The target is the small ribosomal subunit protein bS18 from Alphaproteobacteria, or possibly one domain of it. The binder is a nanobody of 117 residues, and both chains are numbered sequentially, not by an antibody scheme.

Target sequence: MPKSLVFRKKSDPIEGKLIDYKNLELLKAYLTPRGKILPSRITGVTPKNQRRLATAIKRARYLGLLPYVRNNK

Starting nanobody: QVQLQESGGGLVQPGGSLRLSCAASGFFRDFPLFRWYRQAPGEEREFVAFILSETDRKNYADSVKGRFTISRDNGKNTLYLQMNSLKPEDTAVYFCVAVSWSGNQSWGQGTQVTVSS

Folding the sequences together gives this model.
Amino acid sequence: MPKSLVFRKKSDPIEGKLIDYKNLELLKAYLTPRGKILPSRITGVTPKNQRRLATAIKRARYLGLLPYVRNNK
Amino acid sequence: QVQLQESGGGLVQPGGSLRLSCAASGFFRDFPLFRWYRQAPGEEREFVAFILSETDRKNYADSVKGRFTISRDNGKNTLYLQMNSLKPEDTAVYFCVAVSWSGNQSWGQGTQVTVSS
């Protein structure tokens, strides 16, 4: 299979989903316990969808719907 | 490193159920994410579900949401996929995958699920 020019859309776990700041259950599935956004190398999200995901999470944080990254004791 | 072995596949009628198991050896808790993928003959691999190790949060492909449940048992180092209301389009080889913090993936050998009357 060609690797360089083909999106693996069926392998992308968030492809086709509504990536929106209000869809909190979806967004939470992509955060660490400390609230960091999981890297795409771990989740398998495509670069395009990772940018959309990050934007939605940052917007949710700004509106108080998701926490910012926290330090655990 | 981890070695994965799937089991529980087989032939089932439409509407039936199967539970897939993925036994892990080695450092099960060192992996942030576990996944199930499937691949039908002549098709690209398709995401089915993942589970996060630390939060237990889960995500499903729309095609299986409500019918499949991913879970794990840390005491037995085993990942599960409960498949209910099976359809012919669920026919595939199912793979479990452990993903390290570096992004390296450990794959099982796969188990065949066939849904046919």

The site spans helices and loops and mixes basic and nonpolar residues. In the starting design, the nanobody's framework meets target Lys10, Ser11, Pro13 and Lys17. CDR2 lies along target Lys28, Ala29, Tyr30, Pro33 and Leu38, while CDR1 and CDR3 converge on target Arg41, Ile42 and Thr43. All structures and outcomes described here are computed, and none has been measured.

Pro32Phe, in CDR1, is expected to give a much weaker binder than the starting design. The proline packs against target Ile42, whereas the mutant has no reliably modelled pose. The aromatic ring may be too large here, or the loop may depend on proline's rigidity.

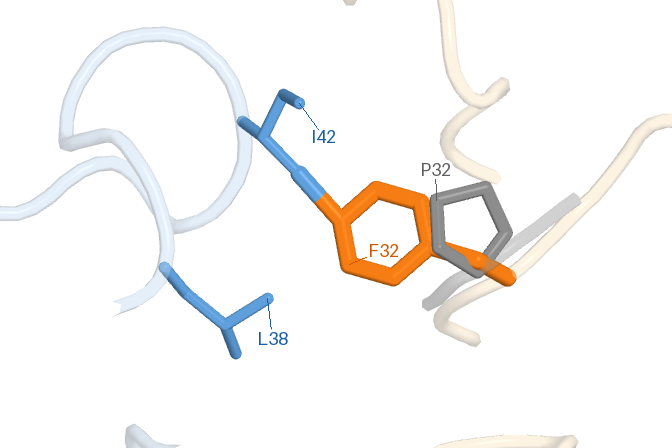
Pro32Phe beside target Leu38 and Ile42, with the old side chain in gray, the new one in orange and target residues in blue. Only one of the repeated predictions is pictured each time, with dashes for its possible hydrogen bonds; the discussion ignores those that don't recur across predictions.

With Arg57Gly, in CDR2, a much weaker binder is expected. The arginine rests against target Lys28 and Ala29, although it shares the lysine's positive charge. Glycine removes both the packing and the possible repulsion, and the model cannot place the mutant with confidence.

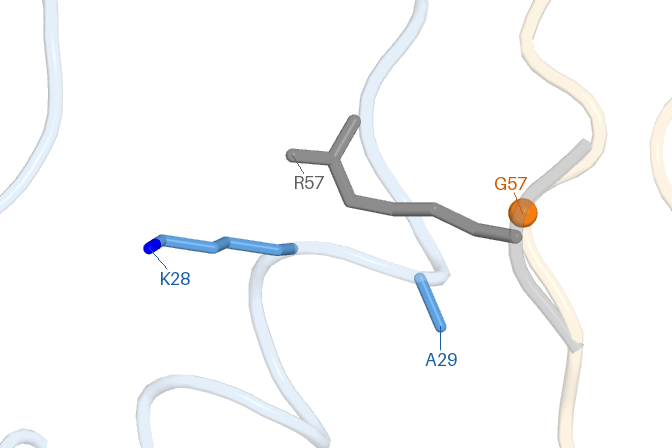
Arg57Gly with target Lys28 and Ala29.

Arg57Ser is expected to be a much weaker binder too, again without a dependable pose. Serine lacks glycine's unusual flexibility, so lost reach toward target Lys28 and Ala29 is a likelier shared cause than a loosened backbone.

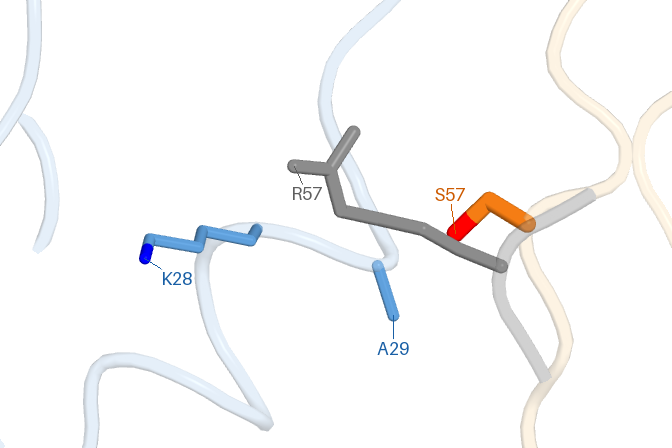
Arg57Ser with target Lys28 and Ala29.

The CDR3 replacement Val99Leu is expected to make a much weaker binder. Valine packs on target Ile42, and with leucine the pose becomes uncertain. Both are nonpolar, which suggests that the position is sensitive to length and branching.

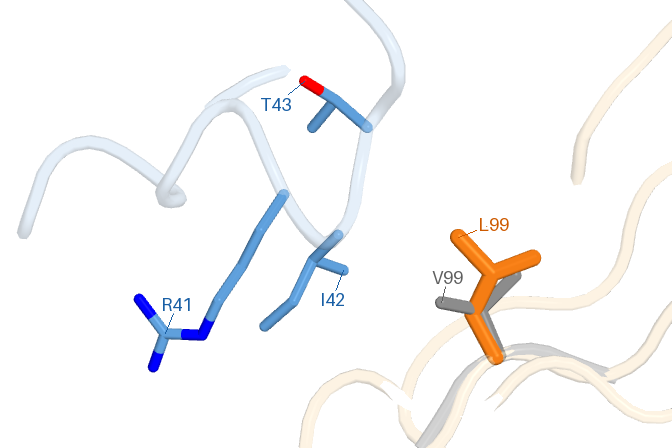
Val99Leu laid onto the earlier design's pose, with target Arg41, Ile42 and Thr43.

For Pro32His, the expectation is a much weaker binder. The proline's contact with target Ile42 gives way to an unresolved arrangement. A polar aromatic ring thus fares like a nonpolar one, consistent with a need for proline's compactness or backbone constraint.

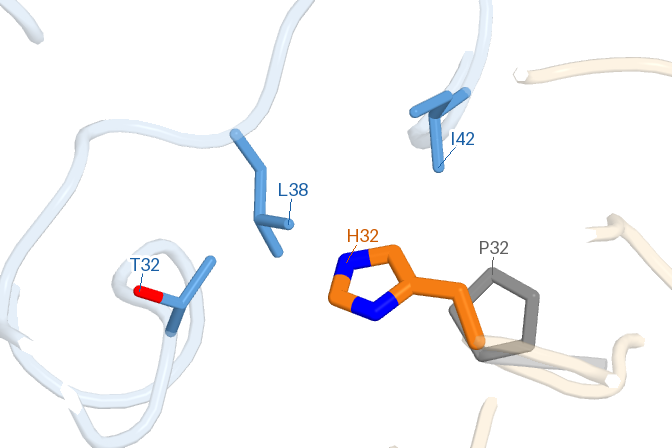
Pro32His with target Thr32, Leu38 and Ile42.

Arg57Asn is expected to be a weaker binder, though by less than the glycine and serine mutants. It also lacks a trustworthy pose. All three replacements shorten the side chain and remove its charge, so arginine's length or charge appears to outweigh any repulsion from target Lys28.

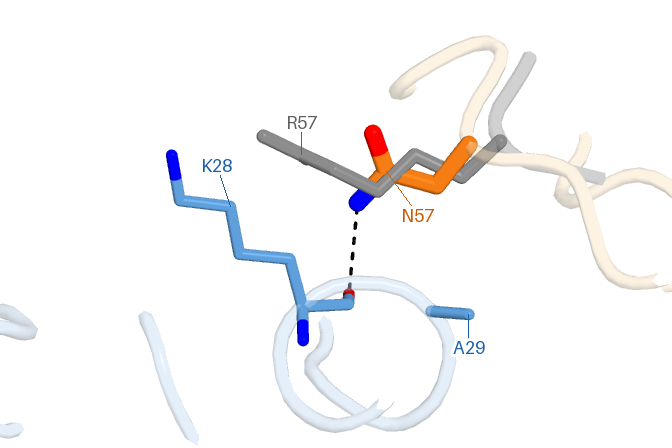
Arg57Asn with target Lys28 and Ala29.

Gly103Thr, in CDR3, is expected to yield a much weaker binder. The glycine only grazes target Arg41, and the mutant has no settled pose, so the contacts explain little. The loop may need a conformation that a branched residue cannot easily adopt.

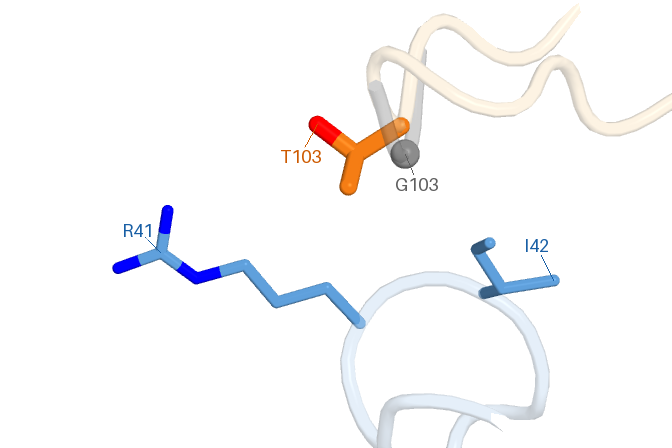
Gly103Thr with target Arg41 and Ile42.

A much weaker binder is expected from Asn59Gly, in CDR2. The asparagine forms a hydrogen bond with target Tyr30, and without this side chain the complex is not modelled with confidence. Either the bond or the space the residue fills could matter.

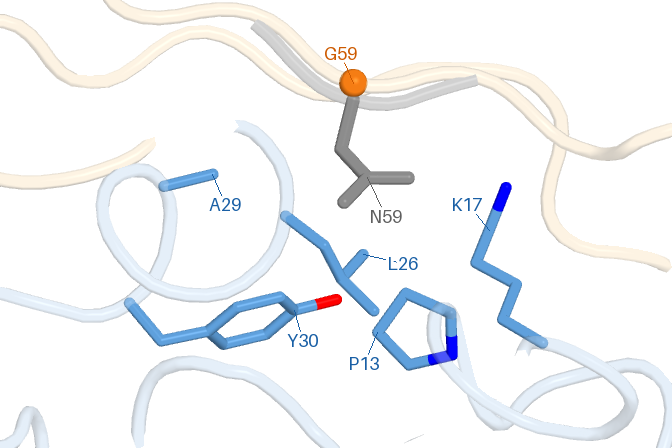
Asn59Gly laid onto the earlier design's pose, with target Pro13, Lys17, Leu26, Ala29 and Tyr30.

Leu52Asn, in CDR2, is expected to be a stronger binder than the starting design. Leucine packs on target Leu38, whereas asparagine forms hydrogen bonds with the backbone of target Ala29 and Leu31. Binder Phe50 also gains contact with target Ala29, and binder Trp101 with target Leu38. The amide probably satisfies backbone groups that leucine cannot, while the tryptophan keeps the nonpolar patch covered. This mutant becomes the best design so far.

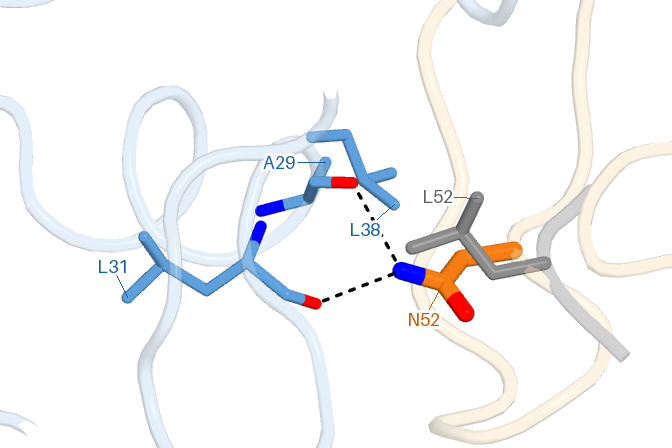
Leu52Asn with target Ala29, Leu31 and Leu38.

Against this new background, Asp56Gly is expected to be a weaker binder. Neither residue has a lasting contact with the target, so the interface does not account for the result. The aspartate may help shape CDR2, or its charge may suit a basic target from a distance.

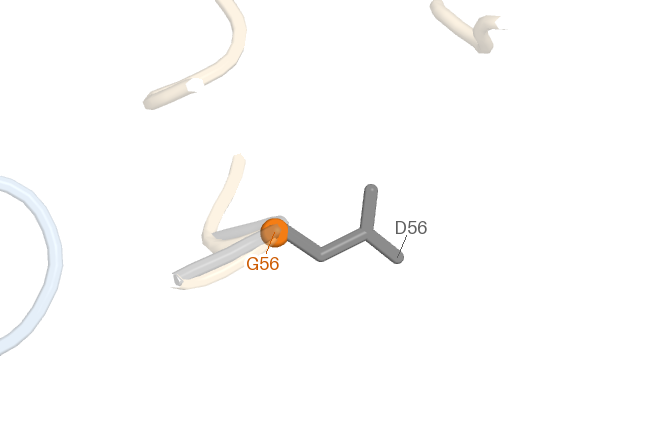
Asp56Gly, with no target residue close enough to be drawn.

Leu33Asp, in CDR1, is expected to produce a much weaker binder. The leucine packs against target Ile42, and the mutant has no credible pose. A carboxylate is costly to bury beside a hydrocarbon side chain, which probably outweighs any general attraction to the positively charged target.

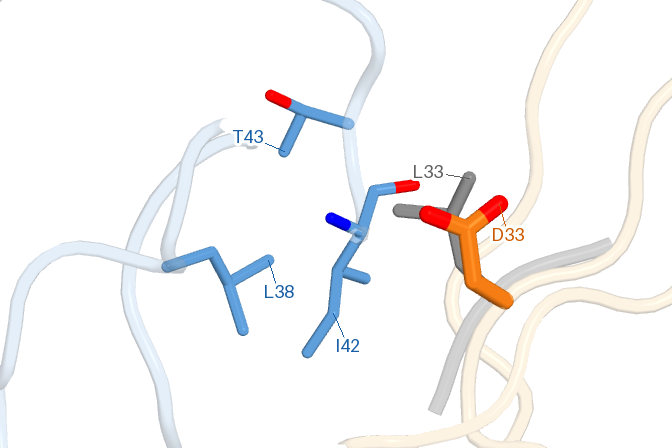
Leu33Asp laid onto the earlier design's pose, with target Leu38, Ile42 and Thr43.

With Glu54Gly, in CDR2, a stronger binder is expected. Glutamate packs on target Pro33, whereas glycine hardly reaches it. Because the gain comes with less contact, the side chain may have crowded the proline, or glycine may let the loop turn more easily. The best design so far now carries Leu52Asn+Glu54Gly.

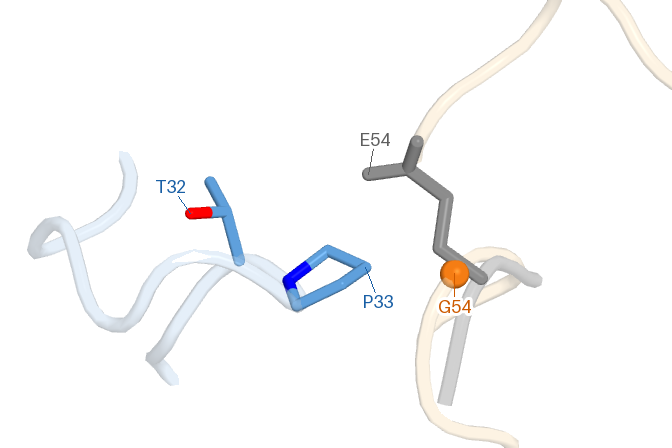
Glu54Gly with target Thr32 and Pro33.

Asp30Asn, in CDR1, is expected to be a comparable binder and is not carried forward. Neither side chain engages the target consistently, and the negative charge appears dispensable here.

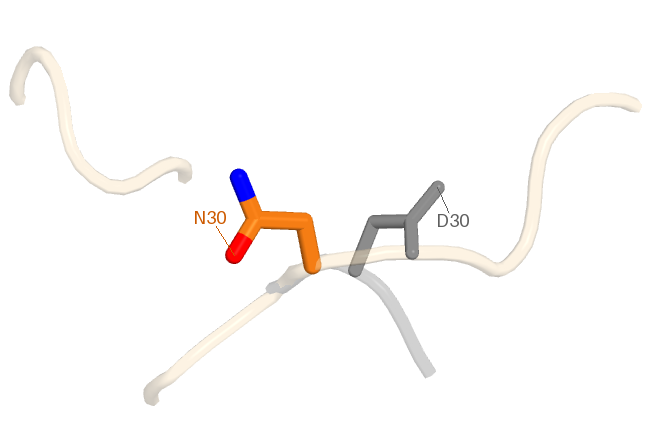
Asp30Asn, with no target residue near enough to be shown.

Arg29Glu, next door in the binder, leaves predicted binding about the same and is also set aside. Both residues stay clear of steady target contact. Even a charge reversal makes little difference, suggesting that added negative charge alone does not help.

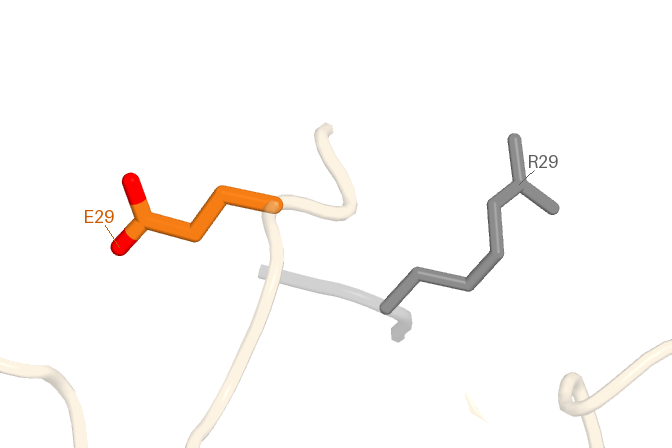
Arg29Glu with the old binder laid onto the new pose and no target residue close enough to be drawn.

Asn59Ile is expected to be about as strong a binder as the best design so far, which is retained. Asparagine both packs on target Tyr30 and forms a hydrogen bond with it. Isoleucine gives up the bond and packs on target Pro13, Ala29 and Tyr30, while binder Phe50 loses its contact with that alanine. Together with the glycine mutant, this suggests that the space needs filling and that nonpolar packing can stand in for the bond.

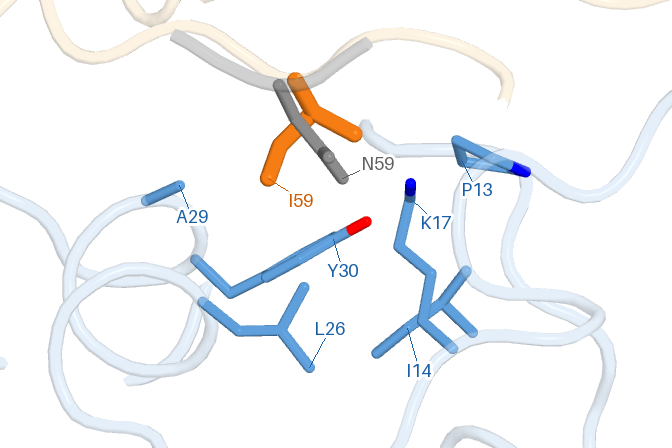
Asn59Ile with target Pro13, Ile14, Lys17, Leu26, Ala29 and Tyr30.

Gly54Tyr is expected to be a much weaker binder. Tyrosine restores the packing on target Pro33 that glycine nearly lacks, but a backbone hydrogen bond from binder Ser102 to target Arg41 disappears. Both glutamate and tyrosine fare worse than glycine, so a large side chain here may strain the loop or shift the binder on the site.

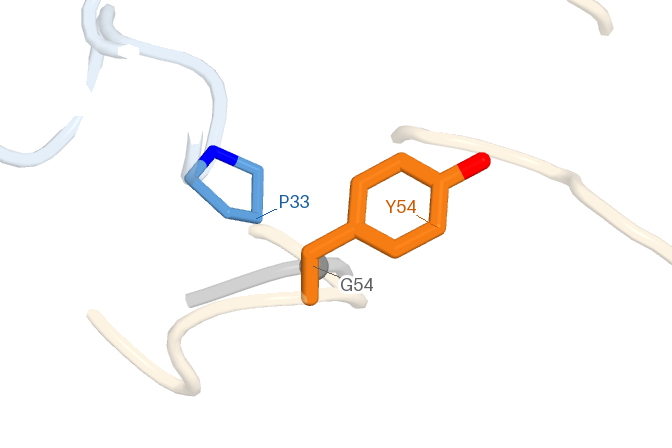
Gly54Tyr with target Pro33.

Arg35Ser, in CDR1, is expected to give a stronger binder and is carried forward. Arginine forms a hydrogen bond with the backbone of target Thr43, whereas serine has no persistent target contact. Elsewhere, binder Tyr37 and Trp107 gain packing on target Leu5, and binder Asn59 gains a hydrogen bond to the backbone of target Pro13 while losing its packing on target Tyr30. Removing a bulky positive residue may let the basic target settle more favorably against the framework.

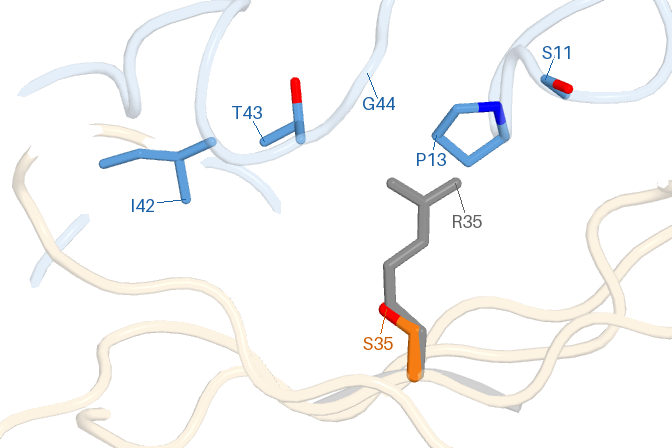
Arg35Ser with target Ser11, Pro13, Ile42, Thr43 and Gly44.

The best design overall is Arg35Ser+Leu52Asn+Glu54Gly. It is expected to be a much stronger binder than the starting design, and its interface is modelled with confidence.

Final nanobody: QVQLQESGGGLVQPGGSLRLSCAASGFFRDFPLFSWYRQAPGEEREFVAFINSGTDRKNYADSVKGRFTISRDNGKNTLYLQMNSLKPEDTAVYFCVAVSWSGNQSWGQGTQVTVSS

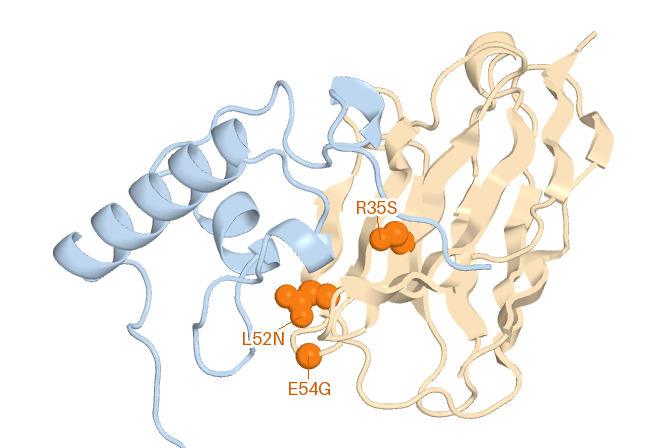
The whole final complex, with the target in pale blue, the binder in pale orange and the side chains that differ from the start as orange spheres.

In this complex, the framework forms salt bridges from binder Glu43 to target Lys10 and from binder Asp62 to target Lys17. Binder Phe47 pairs its backbone with that of target Lys10, binder Phe50 covers target Pro13, Ala29 and Tyr30, and binder Tyr37, Gln105 and Trp107 pack on target Leu5. Binder Trp101 lies against target Thr32, Leu38 and Ile42 and makes a backbone hydrogen bond to target Arg41. None of these binder residues is varied, so their importance rests on the modelled structure alone.

The predictions favor a closely fitted nonpolar cluster around target Ile42, made of binder Pro32, Leu33 and Val99, with glycine kept at binder position 103. In CDR2, they favor an amide at position 52 to bond with the target backbone, glycine at 54 beside target Pro33, and aspartate over glycine at 56. Binder position 57 is best served by arginine, which packs on target Lys28 and Ala29 and, in the final model, forms a salt bridge with target Glu25. Binder position 59 accepts asparagine or isoleucine against target Tyr30, and position 35 does better with a small serine than with arginine. The predictions disfavor extra bulk or a negative charge in the cluster around target Ile42, large side chains at binder position 54, short ones at 57, and glycine at 59.